The target is 40S ribosomal protein S16 from Lotharella, possibly a single domain of it.

Target sequence: MNFQTHGREKNSHAISTCTKGRFSLKVNGFSVNQIKPNIIRDKILEPFYILGVDKKIPLKIKIYVKGGGQVSRIYAIRQALSKSLLYYFKKFSDLIYQFQIKYKFLKFDKNLLYNSHKFKEPKKFGGKGARARFQKSYR

Starting minibinder: SEEKEKIKEILFKIAEELLKIARKIQKEIKKKDGENKEALKKILKIVAKAILSILMILNEMLGFLDDFDDDMLEEIDEEDQ

In silico complex, binder last:
Amino acid sequence: MNFQTHGREKNSHAISTCTKGRFSLKVNGFSVNQIKPNIIRDKILEPFYILGVDKKIPLKIKIYVKGGGQVSRIYAIRQALSKSLLYYFKKFSDLIYQFQIKYKFLKFDKNLLYNSHKFKEPKKFGGKGARARFQKSYR
Amino acid sequence: SEEKEKIKEILFKIAEELLKIARKIQKEIKKKDGENKEALKKILKIVAKAILSILMILNEMLGFLDDFDDDMLEEIDEEDQ
């Protein structure tokens, strides 16, 4: 079993690659336990605390993060991790538990799974700029 | 706004109660072999669809683009298995 999820905050992008195995969580090659200060480590681990799940989930999680500042990278990592947990339980749990996870994440912090509203969505969907005209031209 | 916050709070409460009901129904399905099992599965599907609808509304109110509804609908249909 191998899957990936993506987290984003501003210009920071995190990719979480998950495989079945004994639990481990690494960020840019370093174990999460090596992350200092503890406040940052705990922020990254919030998805585990919210769900109340044992960190012994049989999932090896490797997160690569790049771009943006320190704070935005932490939020990108947290989001990628939240999505990885949701995907894992989607495959290995029942539907009601999946709803419970989404409920808990939405109630705690909306940014765990989703970014804030983007101005891009209304503007890009309306087909503004050269891309929209170019697309129409070749239809 | 204050009205949006109040509606959001109500929807969270309803979702929480429906999740509790769904879990109780799942426990009852596990206890019974061949008795009322099909009726309980049908009720669970109805409750699951209600929970999904509320979560979708909450997702819109929080300003997210909804990107989890397609897969969730298909999994509700799989619960008959």
């Amino acid at each position: 079993m191998n899957f990936q999820t993506h987290g984003r905050e501003k210009n920071s992008h995190a990719i979480s690659t998950c495989t079945k195995g004994r639990f481990s969580l690494k960020v840019n090659g370093f174990s999460v336990n090596q992350i200092k200060p503890n406040i940052i480590r705990d922020k990254i681990l919030e998805p585990f605390y919210i769900l109340g799940v044992d960190k012994k989930i049989p999932l090896k999680i490797k997160i690569y993060v790049k771009g943006g500042g320190q704070v935005s990278r932490i939020y990108a990592i947290r989001q990628a991790l939240s999505k990885s947990l949701l995907y894992y339980f989607k495959k290995f749990s029942d539907l009601i538990y999946q709803f419970q996870i989404k409920y808990k994440f939405l109630k705690f912090d909306k940014n765990l799974l989703y970014n804030s509203h983007k101005f891009k969505e209304p503007k890009k969907f309306g087909g503004k700029g050269a891309r929209a005209r170019f697309q129409k031209s070749y239809r | 706004s204050e009205e949006k916050e109040k509606i959001k709070e109500i929807l969270f409460k309803i979702a929480e109660e429906l999740l509790k009901i769904a879990r109780k129904i799942q426990k009852e399905i596990k206890k019974k072999d061949g008795e009322n099992k099909e009726a309980l599965k049908k009720i669970l599907k109805i409750v699951a669809k209600a929970i999904l609808s509320i979560l979708m509304i909450l997702n819109e109110m929080l300003g997210f683009l909804d990107d989890f509804d397609d897969d969730m609908l298909e999994e509700i249909d799989e619960e008959d298995q």

Every structure and binding outcome here comes from prediction, and none has been measured.

What does p.Ile51Leu/p.Leu62Ala do in the binder's second helix? The variant scores below the starting design and is dropped. Leu51 keeps isoleucine's contact with target Phe99, while Ala62 still meets target Lys110 but no longer reaches Leu106. Either altered shape could be responsible.

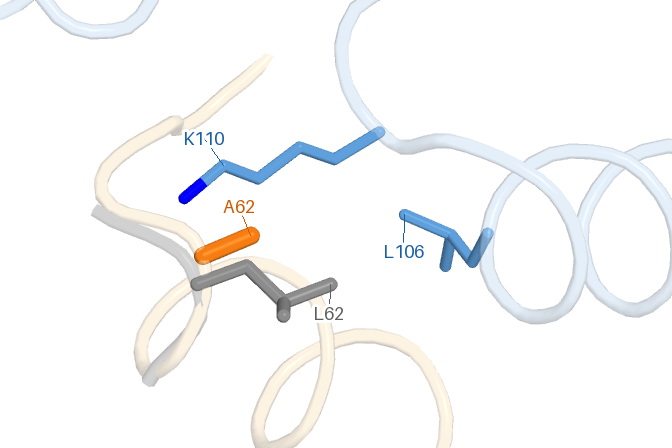
Binder p.Leu62Ala beside target Leu106 and Lys110, with the old side chain gray, the new one orange and target residues blue. Only one of the repeated predictions is pictured each time, with dashes for its possible hydrogen bonds; some don't hold up in repeat predictions, and the text doesn't count them.

How does p.Asn59Leu/p.Phe64Met fare, in helix 2 and the following loop? Predicted affinity increases, making this the running best. Asn59 only grazes target Leu106 and Tyr114, whereas Leu59 rests against both, plausibly a better match for their nonpolar surfaces. As the binder shifts, Met64 trades target Leu106 for Ser116 and keeps Lys110, Tyr114 and Asn115. Neither mutation can be credited alone.

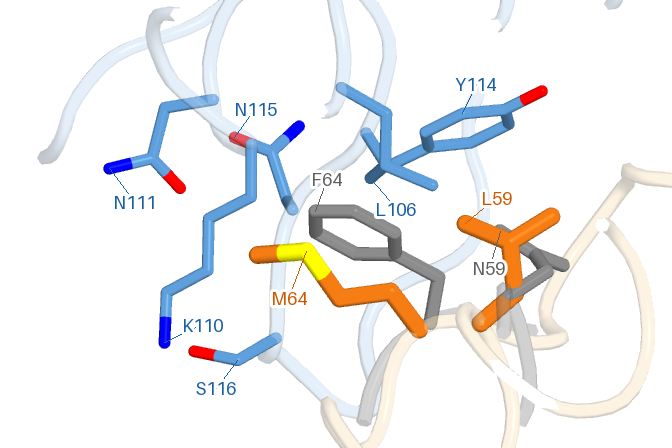
Binder p.Asn59Leu/p.Phe64Met among target Leu106, Lys110, Tyr114, Asn115 and Ser116.

And p.Gln26Asn/p.Met64Asp, in helix 1 and the loop? The predicted loss is large. The shorter Asn26 keeps target Ile96 but loses the hydrogen bond to Asp94. Asp64 gives up methionine's packing and merely brushes target Asn115, Ser116 and His117. In the shifted pose, a new hydrogen bond from binder Leu62's backbone to target Lys110 apparently cannot compensate.

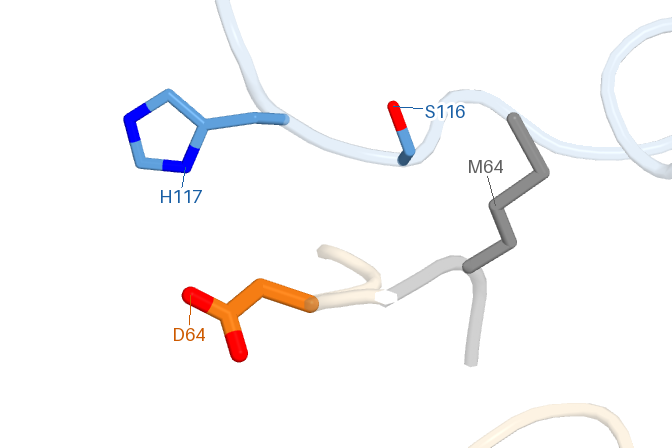
Binder p.Met64Asp near target Ser116 and His117, with the old binder laid onto the new pose.

What happens with p.Asp66Ser in the same loop? Predicted affinity is essentially unchanged, and the running best stays. Asp66 only skims target His117 and Lys120, and serine finds no lasting partner. The binder moves, and its Arg23 loses a salt bridge to target Asp94 and contact with Tyr97, suggesting that these are dispensable.

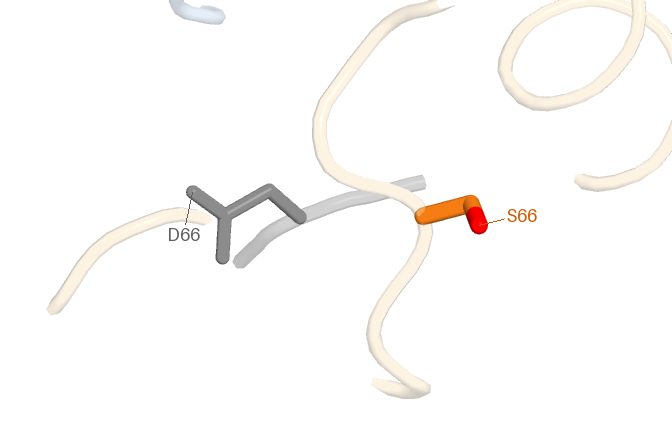
Binder p.Asp66Ser, with the old binder laid onto the new pose and no target residue close enough to draw.

What about two aromatic rings in helix 2, through p.Leu55Phe/p.Leu58Phe? The variant scores far below the running best. Beforehand, Leu55 lies against target Phe99 and Tyr103, and Leu58 against target Leu106. The rings may crowd these sites, but the variant cannot be placed reliably, so its contacts are unknown.

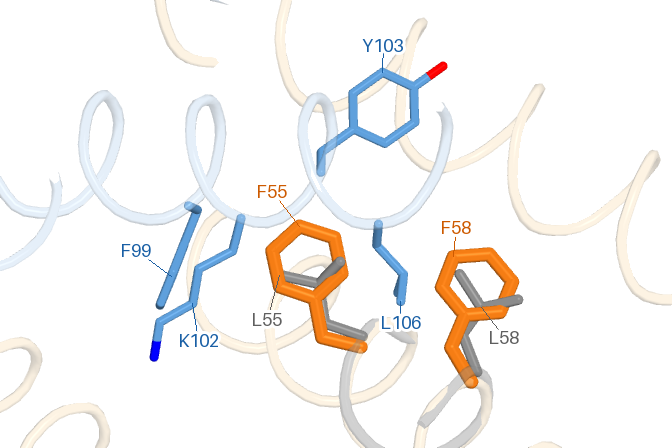
Binder p.Leu55Phe/p.Leu58Phe laid onto the earlier pose, beside target Phe99, Lys102, Tyr103 and Leu106.

What follows from p.Leu55Ala/p.Gly63Asn? Predicted affinity is much lower, and no trustworthy pose emerges. Alanine removes most of the side chain that meets target Phe99 and Tyr103. Binder Gly63 has no persistent target contact, but glycine allows unusual backbone angles that the loop may need.

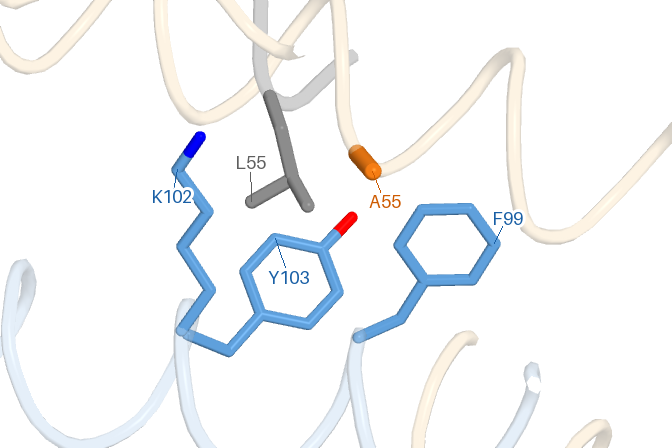
Binder p.Leu55Ala beside target Phe99, Lys102 and Tyr103.

Suppose two acids become aromatic, with p.Glu16Phe/p.Asp66Tyr? The result is a large predicted loss. In the running best, Glu16 in helix 1 leans on target Tyr103, while binder Asp66 sits at the fringe. The variant's placement is too uncertain for contacts to explain the result.

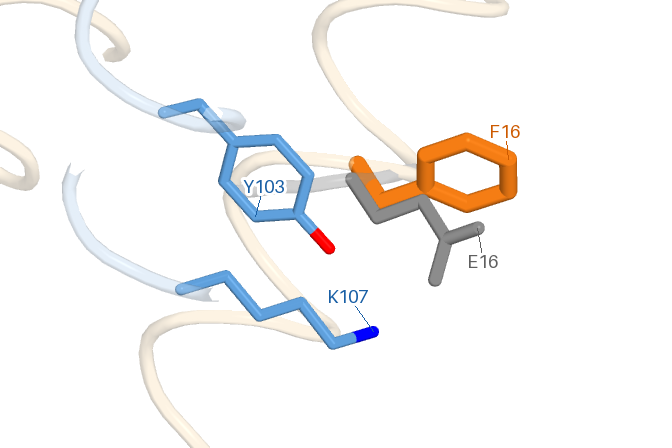
Binder p.Glu16Phe laid onto the earlier pose, near target Tyr103 and Lys107.

Where does p.Arg23Tyr/p.Ala48Leu, in helices 1 and 2, land? It scores above the running best and replaces it. Tyr23 keeps target Ile96 but surrenders arginine's links to Asp94, Tyr97 and Gln100. Leu48 settles against target Phe99, which alanine scarcely reaches. The pose adjusts, taking binder Leu55 off target Tyr103. More nonpolar surface may suit this hydrophobic patch, though the mutations' shares are unresolved.

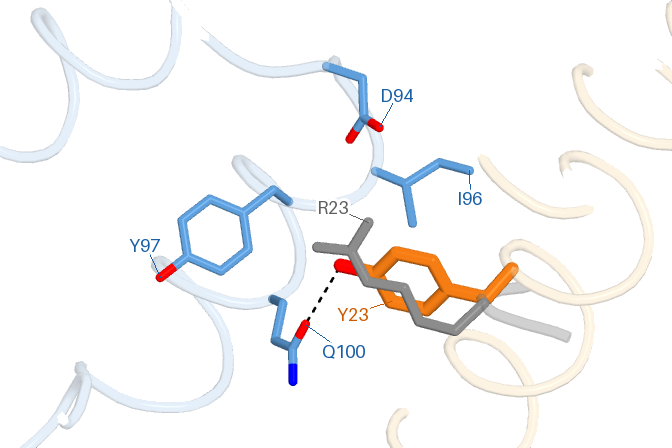
Binder p.Arg23Tyr among target Asp94, Ile96, Tyr97 and Gln100.

What comes of p.Ala15Ile/p.Phe68Gly, in helix 1 and the loop? Predicted affinity holds about level, and neither mutation is kept. Ile15 meets target Tyr103 as alanine does, and position 68 remains marginal. The repositioned loop gains contacts with target Tyr114, Asn115 and His117, while binder helix 3 loses some with target Leu95, Phe99 and Lys102. These changes may cancel.

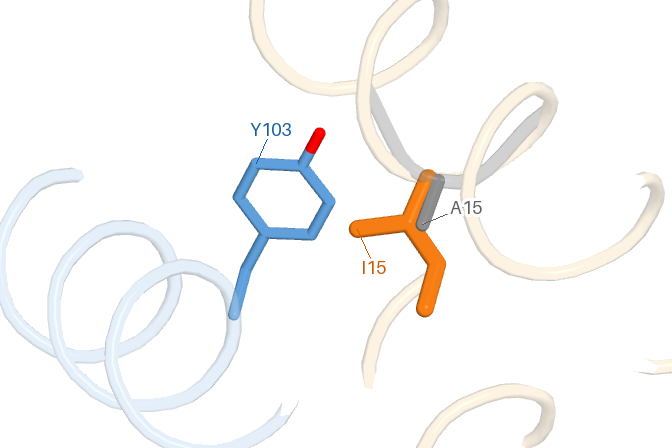
Binder p.Ala15Ile beside target Tyr103.

How about p.Phe12Trp alone, in helix 1? Predicted affinity decreases. Both rings contact target Tyr103, Leu106 and Lys107, but binder Leu55 now loses target Phe99, and binder Leu58 loses target Leu106. The larger ring may disturb the neighbouring helix's fit.

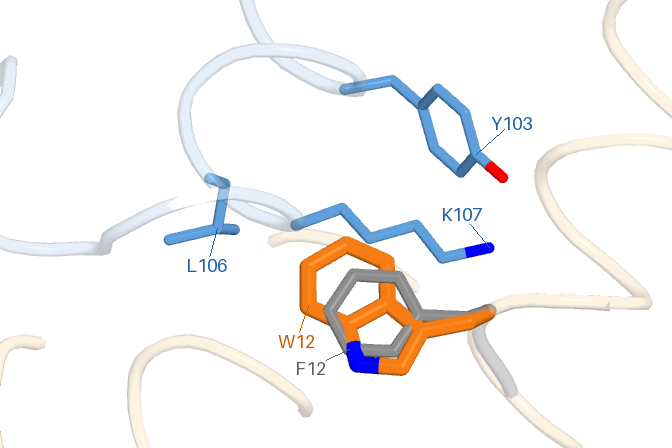
Binder p.Phe12Trp beside target Tyr103, Leu106 and Lys107, with the old binder laid onto the new pose.

What do the glutamates of p.Leu48Glu/p.Asp66Glu bring? They bring a large predicted loss. Binder position 48 leaves target Phe99 for Leu95 and Ile96, while position 66 still has no stable partner. The binder shifts and helix 3 sheds some packing. A charge among hydrophobic residues is a likely cause, since separating it from water is costly, but this pair does not isolate it.

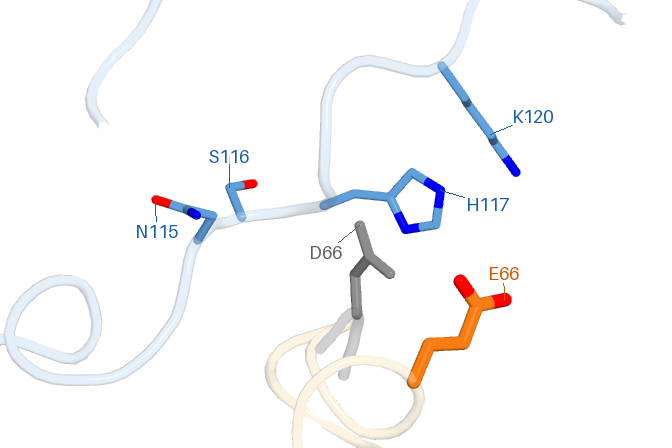
Binder p.Asp66Glu with target Asn115, Ser116, His117 and Lys120.

And hydroxyl groups in helices 1 and 3, from p.Phe12Tyr/p.Ile76Ser? Predicted affinity is lower. Tyr12 retains phenylalanine's contacts and adds a hydrogen bond to the backbone of target Leu106. Ser76, however, hardly reaches target Leu95, whereas isoleucine covers both Leu95 and Phe99. Lost hydrophobic packing may outweigh the new bond.

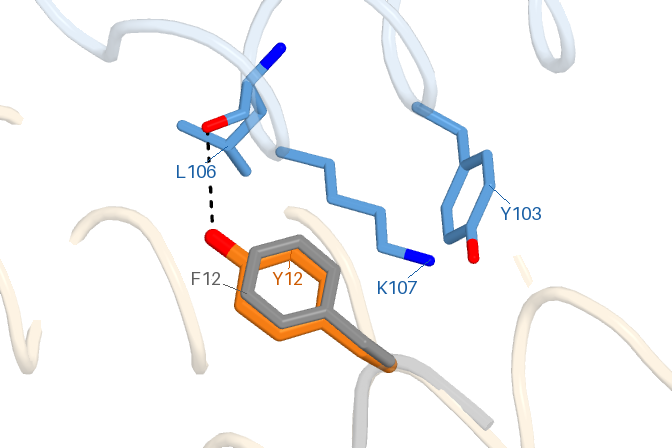
Binder p.Phe12Tyr beside target Tyr103, Leu106 and Lys107.

What is the effect of p.Leu48Val by itself? It scores about even with the running best, so leucine stays. Valine only grazes target Leu95 and Phe99, but the pose changes: binder Glu16 forms a salt bridge with target Lys107, and binder Ile51 engages target Tyr103. Close packing from position 48 thus seems replaceable.

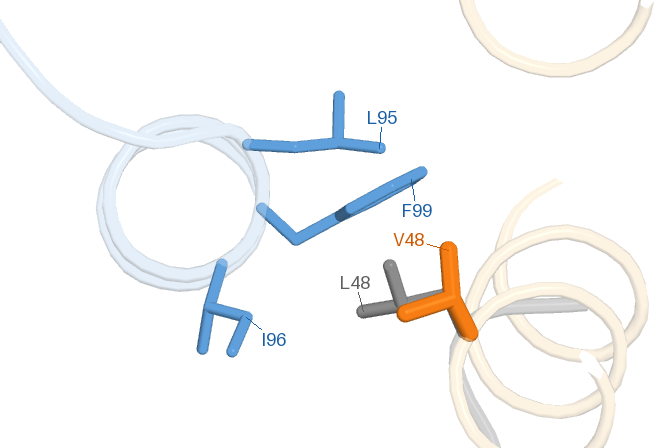
Binder p.Leu48Val near target Leu95, Ile96 and Phe99.

What if p.Leu62Asp puts a charge at the end of helix 2? Predicted affinity is higher, and the mutation joins the running best. Asp62 lets go of target Leu106 but stays against Lys110, now forming a salt bridge. As the binder resettles, its Leu55 takes up target Leu106. Charge pairing probably explains the predicted gain, even though binder Lys8 also approaches the like-charged target Lys110.

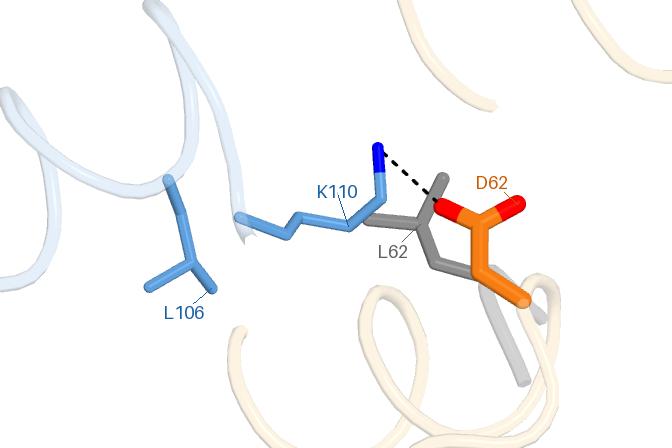
Binder p.Leu62Asp beside target Leu106 and Lys110.

How does p.Asp67Pro/p.Ile76Val compare, in the loop and helix 3? Predicted affinity decreases sharply. Asp67 touches target Tyr114 and hydrogen-bonds with Asn115 and His117; proline, rigid and lacking a backbone NH, keeps none of this. In the altered pose, Val76 leaves target Leu95 and Phe99 for His6, and binder Glu75 loses its salt bridge to target Lys90. Both regions may contribute.

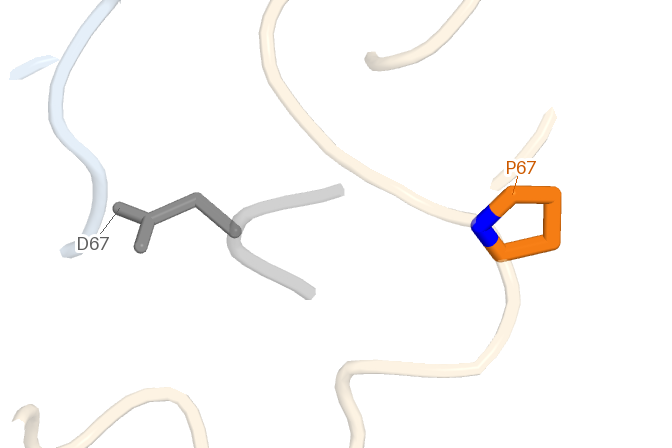
Binder p.Asp67Pro, with the old binder laid onto the new pose and no target residue within drawing distance.

What of p.Met72Leu/p.Ile76Val, both in helix 3? This variant scores below the running best. Leu72 retains target Phe99 and Lys102 and adds Gln98, while Val76 retains target Leu95 and Phe99. The contacts do not explain the result.

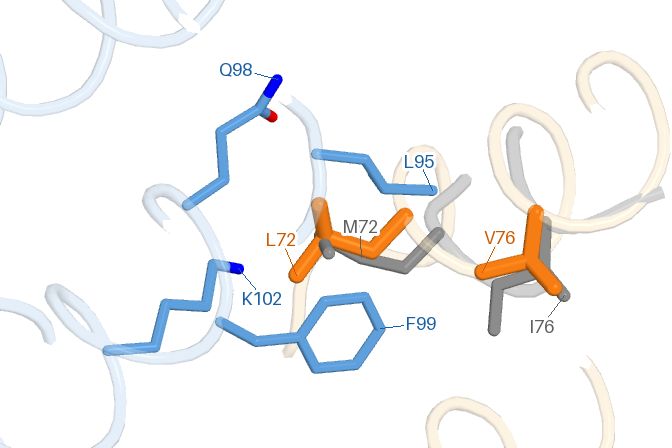
Binder p.Met72Leu/p.Ile76Val among target Leu95, Gln98, Phe99 and Lys102.

Where does p.Ala15Val/p.Phe68Arg lead? It gives a predicted loss. Val15 still meets target Tyr103, but Arg68 leaves target Tyr114 for Lys83, bringing positive charges together. Binder Asp67 also loses target Tyr114 and Asn115. Repulsion and loop rearrangement may outweigh a new salt bridge between binder Asp69 and target Lys102.

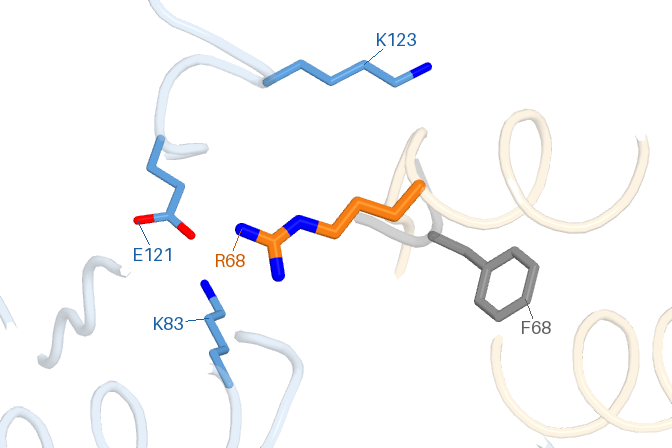
Binder p.Phe68Arg near target Lys83, Glu121 and Lys123, with the old binder laid onto the new pose.

What does p.Leu44Ala/p.Leu58Tyr do in helix 2? Predicted affinity is far lower. Ala44 loses leucine's hold on target Ile96. Tyr58, replacing a barely engaged leucine, meets target Leu106 and hydrogen-bonds to Lys110, but binder Leu59 and Glu75 lose target Leu106 and Leu95, respectively. Either the trimmed side chain or crowding by tyrosine could be responsible.

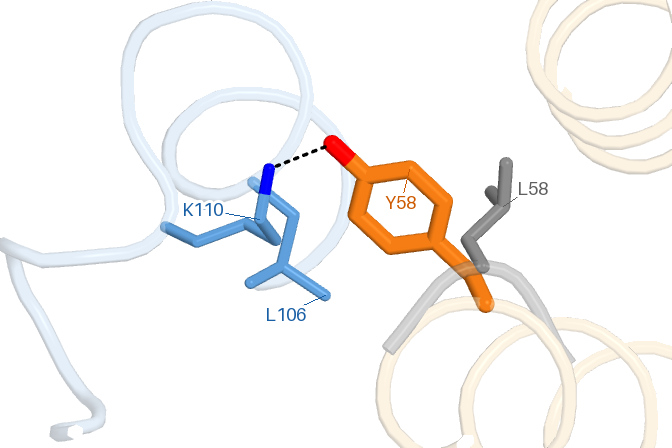
Binder p.Leu58Tyr beside target Leu106 and Lys110.

The overall best carries p.Arg23Tyr/p.Ala48Leu/p.Asn59Leu/p.Leu62Asp/p.Phe64Met. It scores far above the starting design, and its interface is predicted with confidence.

Final sequence: SEEKEKIKEILFKIAEELLKIAYKIQKEIKKKDGENKEALKKILKIVLKAILSILMILLEMDGMLDDFDDDMLEEIDEEDQ

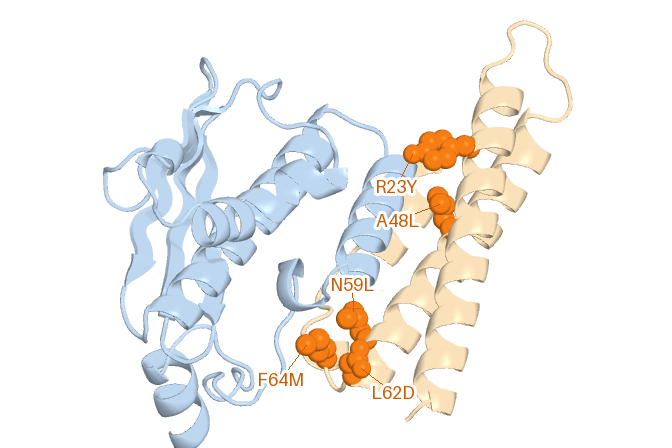
The final complex, with the target pale blue, the binder pale orange and side chains that differ from the start as orange spheres.

What, then, does this target want? The predictions favor hydrophobic cover along its Leu95, Ile96, Phe99, Tyr103 and Leu106. The binder supplies this with aromatic Phe12 and Tyr23, leucines at 19, 44, 48, 52, 55 and 59, and Ile51, Met72 and Ile76, while its flexible Met64 lies against target Tyr114. Around that core, they favor polar partners: binder Asp62 for target Lys110, Glu75 for target Lys90, Gln26 for target Asp94, and Asp67 for target Asn115 and His117.

The predictions disfavor tryptophan at binder position 12. Less certainly, because the mutations come in pairs, they argue against resizing binder Leu55, shrinking Leu44 or Ile76, and introducing aromatics at 58, acids at 48 or 64, proline at 67 or arginine at 68.